# Interface changes in a minibinder against FMN reductase NtaB

The target was the FMN reductase (NADH) NtaB from Alphaproteobacteria.

Target sequence: MTGFDPIEHPRDFRAALGRFATGVTVITATAHPGPVGITANSFASVSLDPPLVLWSPAKSSSRFDLFAGAEHYAIHVLDSHQREICDGFTRAKDAFDALDWAPGAQGVPLIEGCLARFECRREAVHDAGDHAIIVGRVTRAAFRDGTPLLFQGGRFVSIRG

Starting binder sequence: GESESSYNSYGMEEEEEAEEDGKSKSLPELFNELVDNLEGATPDQVRSASKFFLRYYLRRKGFSKEETKAIAAYLLPAFLKAVYKELKKRQ

Modelled complex:
Amino acid sequence: MTGFDPIEHPRDFRAALGRFATGVTVITATAHPGPVGITANSFASVSLDPPLVLWSPAKSSSRFDLFAGAEHYAIHVLDSHQREICDGFTRAKDAFDALDWAPGAQGVPLIEGCLARFECRREAVHDAGDHAIIVGRVTRAAFRDGTPLLFQGGRFVSIRG
Amino acid sequence: GESESSYNSYGMEEEEEAEEDGKSKSLPELFNELVDNLEGATPDQVRSASKFFLRYYLRRKGFSKEETKAIAAYLLPAFLKAVYKELKKRQ
């Protein structure tokens, strides 16, 4: 295994990052004139006491200011059969027009059918280069059995072959 | 198909503008992907994903929010039959 300078080899750096398999999430928040969501794979646990999680939106995203400024939001860990929702929120902010959704606390849009859901109050926003890290205090959580939607090497992958 | 790098792990929240400009998938291709993604799904998951697919597709075709809900509700029973027909072929 030969090392490389990530500044000189940015495509190789992205490839190296892709070796770490992740779940896929949709983050939702209220906004004017309506609810918004964003697909992300940067979710991580932070703390059990207090209960904290994080995710990292790109500053180049058209949705960055909305999520960096949102006091309340929800993170949905997607099921392996929720690929259409994943793709919808990757492409456009109007994916909520295709959903039946219900508001949670503080009006945050909640998506059904996910494996886990974390309703968050924003704890901190940290500058992190071309991203920010948004830390959330989890005020309500839910989960169920199922198989996760997984992403690795720029592809959706399966636990079962 | 798209190149395998279109969904690179870092920064999934990026918008996929390229699909709008020249790599738009046909309805049969989108339908086949939907069915592939639903192998092993429960009836509720099949219904949920199919409803989302129809409504999202209609919105992209320029139907209003109200038209989209009405047309998708009308089409959903026949659409579900088509989805299950294709799922059976993959068993």
């Amino acid at each position: 295994m030969t090392g490389f300078d990530p500044i000189e080899h940015p495509r190789d750096f992205r490839a190296a990052l892709g070796r770490f398999a992740t779940g896929v999430t949709v983050i939702t928040a209220t906004a004017h004139p309506g609810p918004v969501g964003i697909t992300a794979n940067s979710f991580a646990s932070v703390s059990l006491d207090p209960p904290l999680v994080l995710w990292s939106p790109a500053k180049s995203s058209s949705r960055f200011d909305l999520f960096a400024g949102a006091e309340h939001y929800a993170i949905h860990v997607l099921d392996s059969h929720q690929r259409e929702i994943c793709d919808g929120f990757t492409r456009a902010k109007d994916a909520f027009d295709a959903l039946d959704w219900a508001p949670g606390a503080q009006g945050v849009p909640l998506i059904e059918g996910c494996l886990a859901r974390f309703e968050c109050r924003r704890e901190a926003v940290h500058d992190a280069g071309d991203h920010a890290i948004i830390v959330g205090r989890v005020t309500r959580a839910a989960f169920r059995d199922g198989t996760p939607l997984l992403f690795q090497g720029g592809r959706f992958v399966s636990i079962r072959g | 198909g798209e190149s395998e790098s279109s969904y690179n792990s870092y920064g999934m929240e990026e918008e996929e503008e390229a699909e709008e400009d020249g790599k738009s998938k046909s309805l049969p291709e989108l339908f086949n992907e939907l069915v592939d993604n639903l192998e092993g799904a429960t009836p509720d998951q099949v219904r949920s994903a199919s409803k989302f697919f129809l409504r999202y597709y209609l919105r992209r075709k320029g139907f209003s929010k109200e038209e989209t809900k009405a047309i998708a509700a009308y089409l959903l029973p026949a659409f579900l039959k088509a989805v299950y027909k294709e799922l059976k072929k993959r068993q």

All structures and outcomes described here were predicted computationally, and none was tested experimentally.

## The N-terminal loop and helices 1 and 2

The takeaway for Y7W+L38E was that predicted binding deteriorated sharply from the starting design. Binder Tyr7, in the N-terminal loop, had rested against target Thr90, Phe151 and Phe156, while Leu38 of helix 2 grazed target His81. The mutant could not be placed reliably. The larger ring may have fitted poorly, or the new charge may have disturbed helix 2.

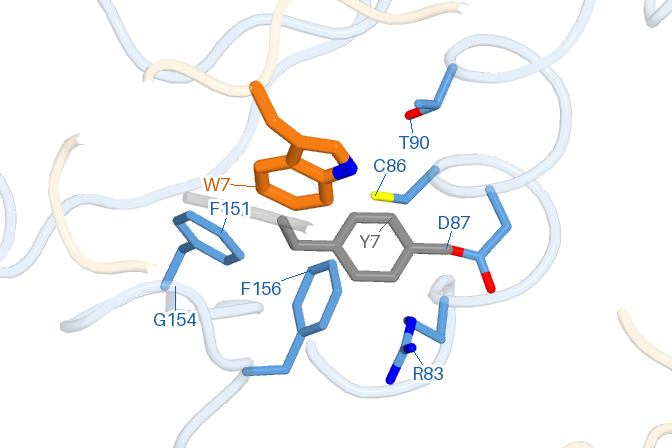
Y7W overlaid on the earlier pose near target Thr90, Phe151 and Phe156, with the old side chain gray, the new one orange and target residues blue. Each close-up shows one of several predicted models, with close polar atoms joined by dashes; the description keeps to bonds found in a majority of the models.

For E15I+E20L+L34I+K65Q, the predicted outcome was a large loss of affinity. Binder Glu15 had hydrogen-bonded to target Ser62, Leu34 had lain against target Glu84, and Lys65 had formed a salt bridge with target Asp97; Glu20 had no lasting contact. Isoleucine could not supply that hydrogen bond, nor glutamine that charge, but without a dependable pose the cause remained uncertain.

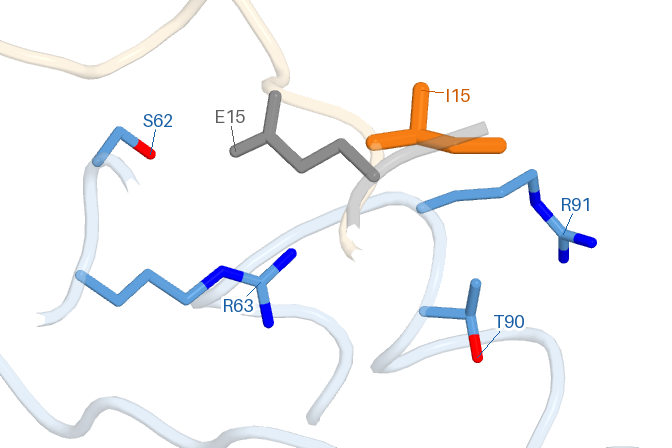
E15I near target Ser62, Arg63, Thr90 and Arg91.

## Helix 3 at target Ile85 and Leu99

Carrying E4G+F52N, the binder was predicted to be much weaker than the running best, still the starting design. Binder Glu4 had no stable partner, whereas Phe52 of helix 3 had nestled among target Glu84, Ile85, Gly88, Ala98 and Leu99. No convincing complex emerged, plausibly because a small, polar asparagine could not cover this largely nonpolar patch.

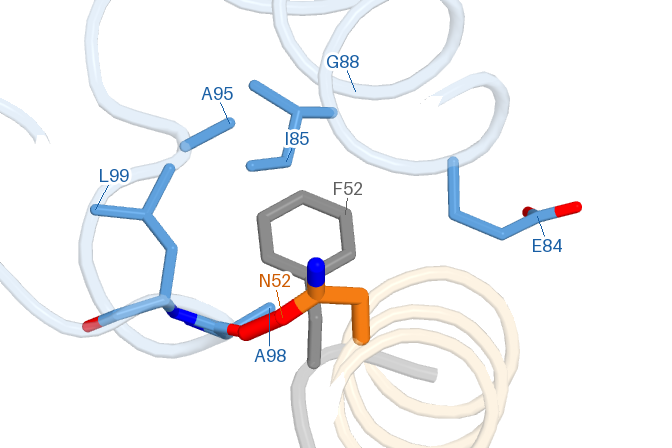
F52N among target Glu84, Ile85, Gly88, Ala98 and Leu99.

With S9N+F52W, the binder was expected to bind far less avidly. Binder Ser9 had only brushed target Arg14, Leu17, Gly18 and Asn41, and the mutant's position was unresolved. Tryptophan kept an aromatic ring at position 52 but added bulk, so the patch may have selected for size as well as hydrophobicity, although S9N could have contributed.

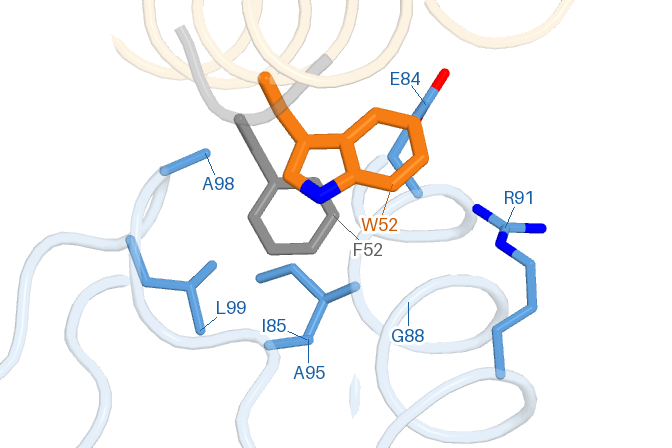
F52W among target Ile85, Gly88, Ala95, Ala98 and Leu99.

## The loop and helix 1 at target His131, Ser62 and Arg91

The takeaway for Y10F+E13A was that computed binding held roughly steady. Without its hydroxyl, binder residue 10 lost a hydrogen bond to target His131, but its ring stayed against that residue and traded target Arg14 for Leu17. Binder Ala13 met target Ile38, whereas Glu13 had skimmed target Thr90. New nonpolar contact perhaps offset the lost bond. Neither change was kept.

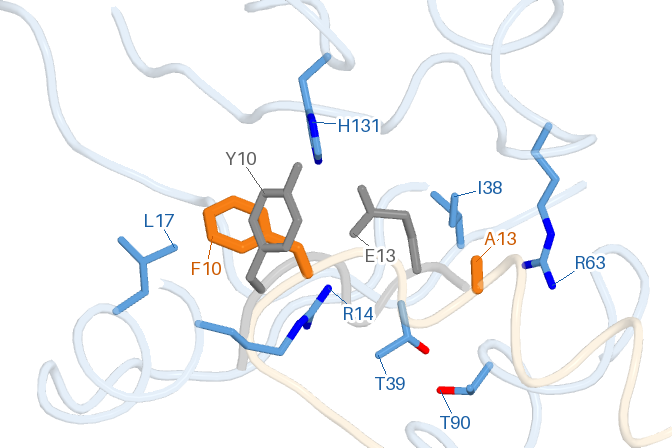
Y10F+E13A near target Arg14, Leu17, Ile38 and His131.

For E15Y+G22Y, the predicted outcome was a gain of affinity, and this mutant became the running best. In helix 1, Tyr15 gave up the hydrogen bond to target Ser62 and only grazed target Thr90. Binder Tyr10 also left target Arg14. Tyr22, however, lay against target Arg91, where glycine had made no steady contact. Aromatic rings pair well with arginine, and this contact may have outweighed the losses.

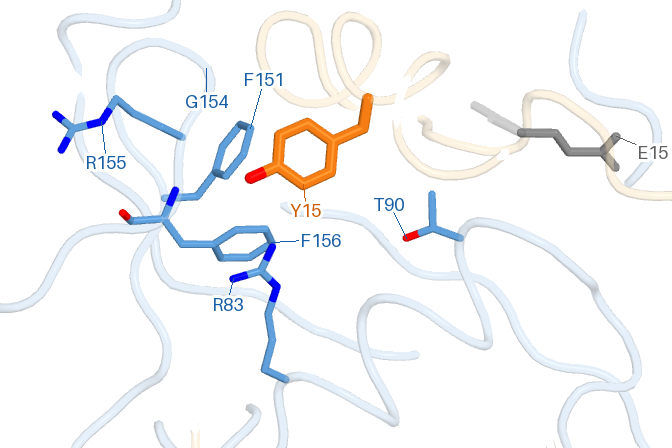
E15Y near target Thr90, Phe151 and Phe156, with the old binder overlaid on the new pose.

Carrying Y15E+Y57H, the binder was predicted to be stronger than the running best, and both changes were kept. The pose shifted: the restored Glu15 regained target Ser62 and added a salt bridge to target Arg63, while binder Ala18 and Tyr56 gained contact with target Thr90 and Ala95, respectively. His57 of helix 3 just reached target Glu84, whereas Tyr57 had no regular partner. Since the starting Glu15 lacked this bridge, Tyr22 or His57 may have helped position it.

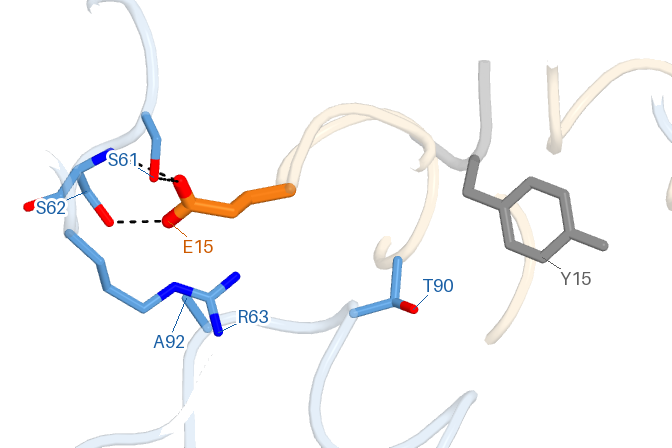
Y15E near target Ser62 and Arg63, with the old binder overlaid on the new pose.

## Helix 3 along target Glu84 to Leu99

The takeaway for M12E+N37S+A41Q+F52V was a steep decline in predicted binding. Binder Met12 had contacted target Asn41, Asn37 target Arg83, and Ala41 target His81, while Phe52 occupied its nonpolar patch. No reliable pose was found. Valine may have been too short to replace the ring, in keeping with a need for close fit at position 52, but the accompanying changes prevented a firm assignment.

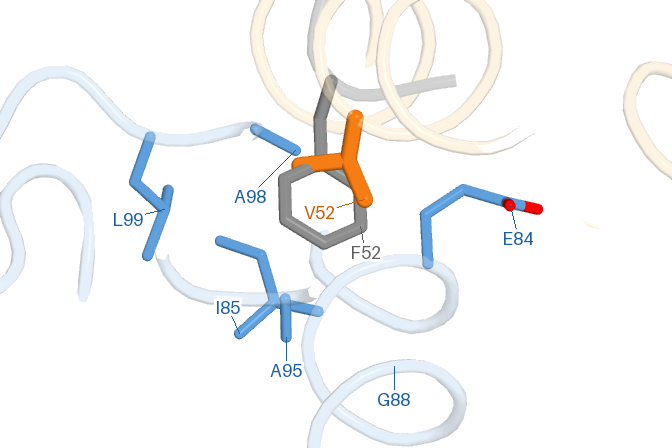
F52V overlaid on the earlier pose among target Ile85, Ala95, Ala98 and Leu99.

With N8D+S9L+R47Y+Y56F, the binder was expected to bind less avidly. Binder Asp8 formed a salt bridge with target Arg14, replacing a faint contact with target Asn41. Binder Leu9 lost serine's light contacts, and position 47 remained unengaged. Phe56 retained target Gly88, Arg91 and Ala95 but lost Asp94, hinting at a role for the tyrosine hydroxyl. The new bridge apparently did not compensate.

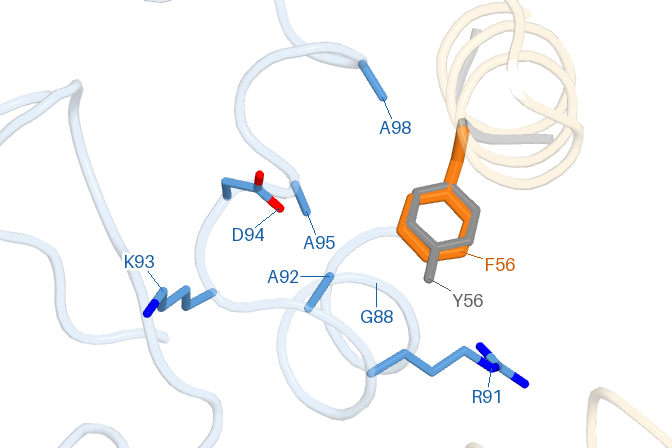
Y56F near target Gly88, Arg91, Asp94 and Ala95.

For E15Q+Y56R, the computed outcome was a large loss of affinity. The neutral Gln15 lost target Ser62 and Arg63 and merely brushed Thr90. Binder Arg56 touched target Gly88 and Ala98, but put a positive charge near target Arg91, where the tyrosine ring had rested. The pose shifted, separating binder Ala18 from target Thr90 and breaking a hydrogen bond from binder Arg55 to the backbone of target Asp97. Lost attraction and added repulsion probably both mattered.

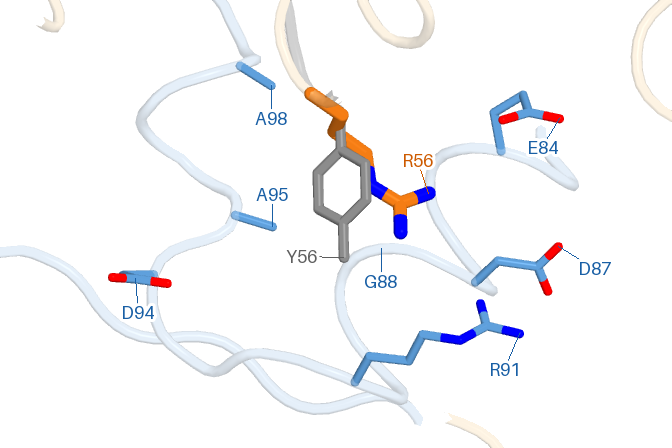
Y56R near target Gly88, Arg91 and Ala98.

## The binder loops and the surface around target Asp97

Carrying Y7R+E13M+E14S+K69Y, the binder was predicted to be stronger than the running best, which it replaced. Tyr69 of helix 4 lay against target Asp97 and hydrogen-bonded to the backbone of target Asp97 and Leu99, whereas Lys69 had made no lasting contact. In the binder loop, position 7 was by now unengaged with either side chain, position 13 still grazed target Thr90, and position 14 lost a faint contact with target Ser60. Tyr69 was thus the likeliest contributor, though untested alone, and binder Arg55 lost its bond to the target Asp97 backbone.

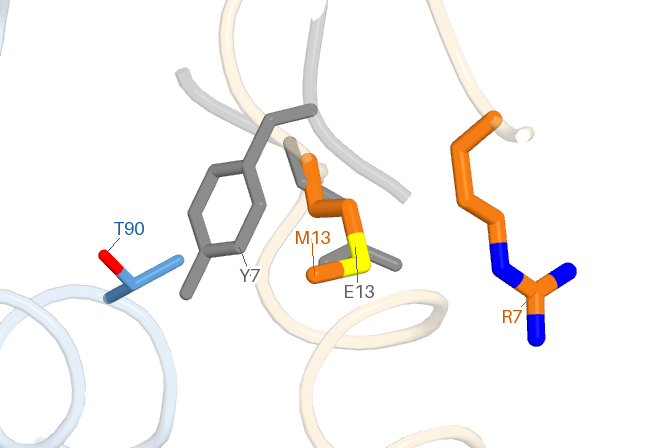
Y7R+E13M with target Thr90, the old binder overlaid on the new pose.

With A41L+H57E, the binder was expected to bind less avidly. Leu41, in the loop between helices 2 and 3, still touched target His81, but the hydrogen bonds to that histidine from binder Gln45 and the backbone of binder residues 39 and 41 disappeared. Glu57 lost light contacts with target Glu84 and Arg91, although binder Asn37 gained a hydrogen bond to that glutamate. The bulkier leucine may have pushed the loop out of bonding range.

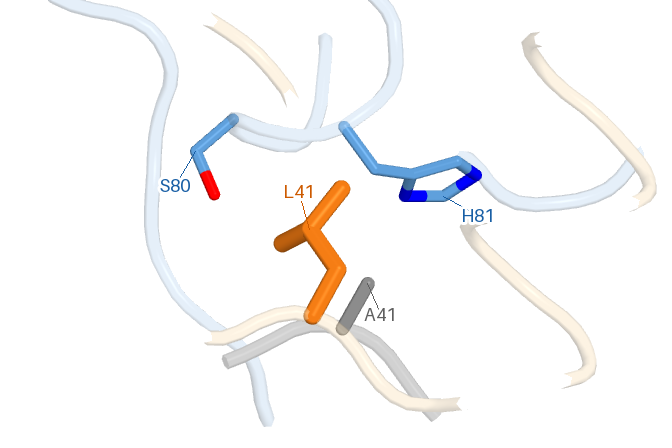
A41L beside target Ser80 and His81.

The takeaway for S9A+A18L was that modelled binding deteriorated greatly. Binder Ser9 had shared a main-chain hydrogen bond with target Gly154, which Ala9 only skimmed. In helix 1, Ala18 had fitted against target Thr90 and Arg91, but Leu18 kept only Thr90. Binder Met12 also lost target Asn41 and Phe151. Alanine can form the same backbone bond as serine, so the loss suggested a displaced loop, perhaps from crowding at position 18.

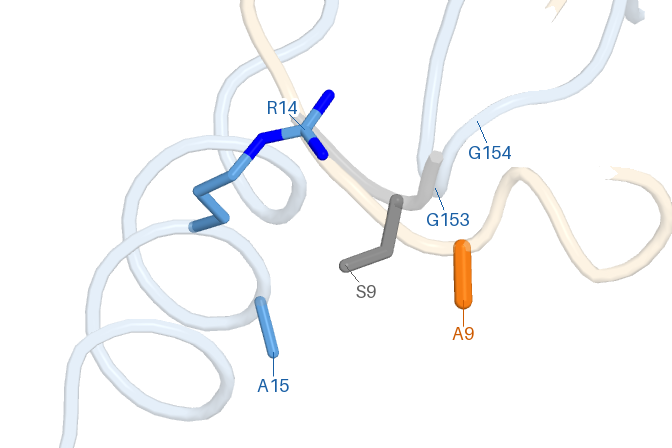
S9A near target Ala15, Gly153 and Gly154.

For R55E+K65R, the predicted outcome was a large drop in affinity. Glu55 of helix 3 stayed against target Ala98 but lost arginine's salt bridge to target Asp100. Binder Arg65 preserved lysine's bridge to target Asp97 and added packing there. Charge reversal at position 55, facing an acidic target loop, was therefore the more plausible cause.

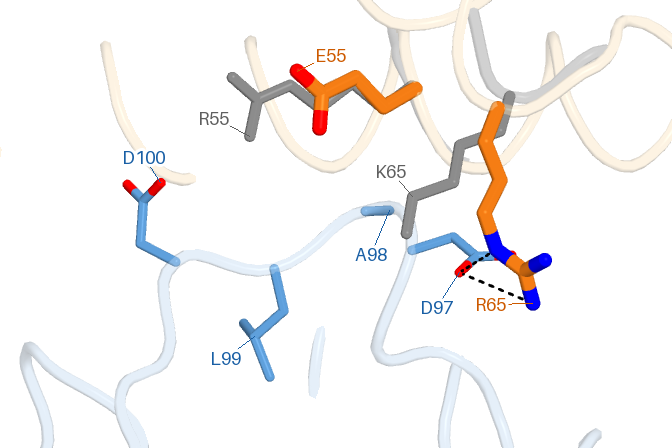
R55E+K65R beside target Asp97, Ala98 and Asp100.

Carrying E4Y+Y22S+F53Y+R55M, the binder was predicted to be far weaker than the running best. Met55 lay against target Asp97 and Ala98 but could not bridge to Asp100, and Ser22 scarcely reached target Arg91. Binder Tyr56 lost target Gly88, and Tyr69 lost its bond to the target Asp97 backbone. Tyr4 gained contact with target Arg14, while position 53 still grazed target Glu84. The result fitted a need for charge at 55 and a ring at 22 without isolating either.

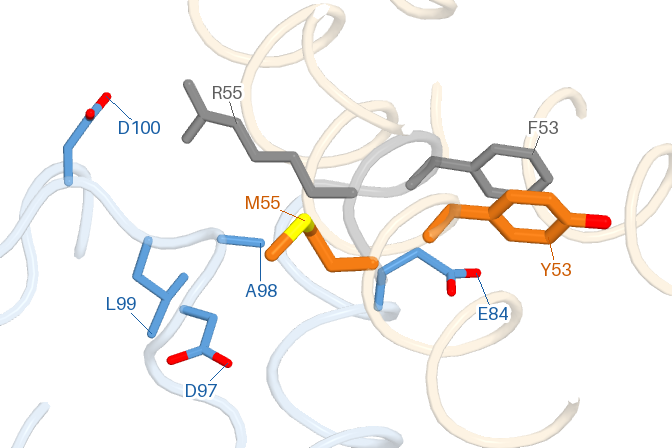
R55M+F53Y near target Glu84, Asp97, Ala98 and Asp100.

## The whole interface

The best design overall carried Y7R+E13M+E14S+G22Y+Y57H+K69Y and was predicted to bind far better than the starting design, with a confidently modelled interface.

Final binder sequence: GESESSRNSYGMMSEEEAEEDYKSKSLPELFNELVDNLEGATPDQVRSASKFFLRYHLRRKGFSKEETYAIAAYLLPAFLKAVYKELKKRQ

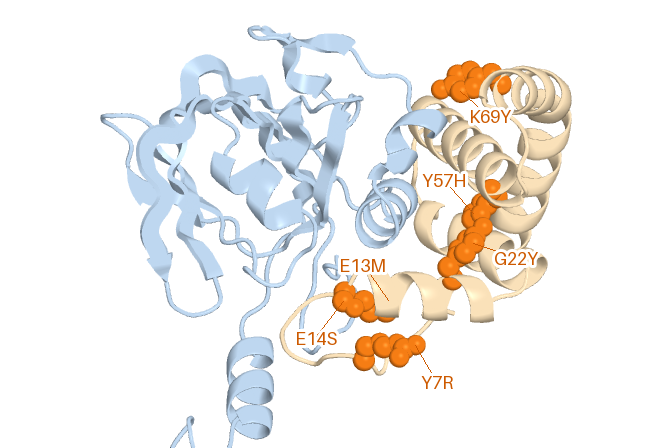
The final complex, with the target pale blue, the binder pale orange and side chains that differ from the start as orange spheres.

Although changes were always assessed in combination, the predictions favored a helix 3 with Phe52 on the patch around target Ile85 and Leu99, and Tyr56 against target Gly88, Arg91 and Ala95. Target Asp97 and Asp100 were met by positive binder residues (Lys51, Arg55, Arg59 and Lys65), with Tyr69 bonding to the nearby target backbone. In helix 1, the favored residues were an acidic Glu15 facing target Ser62 and Arg63, and a small Ala18 and aromatic Tyr22 at target Arg91. A compact Ala41 and polar Gln45 held target His81, while in the N-terminal loop Ser9 bonded to target Gly154 and nonpolar Met12 rested on target Phe151 and Phe156.

The predictions disfavored mutants that replaced binder Phe52, enlarged Ala18 or Ala41, removed the positive charge at position 55, or introduced one at position 56 beside target Arg91.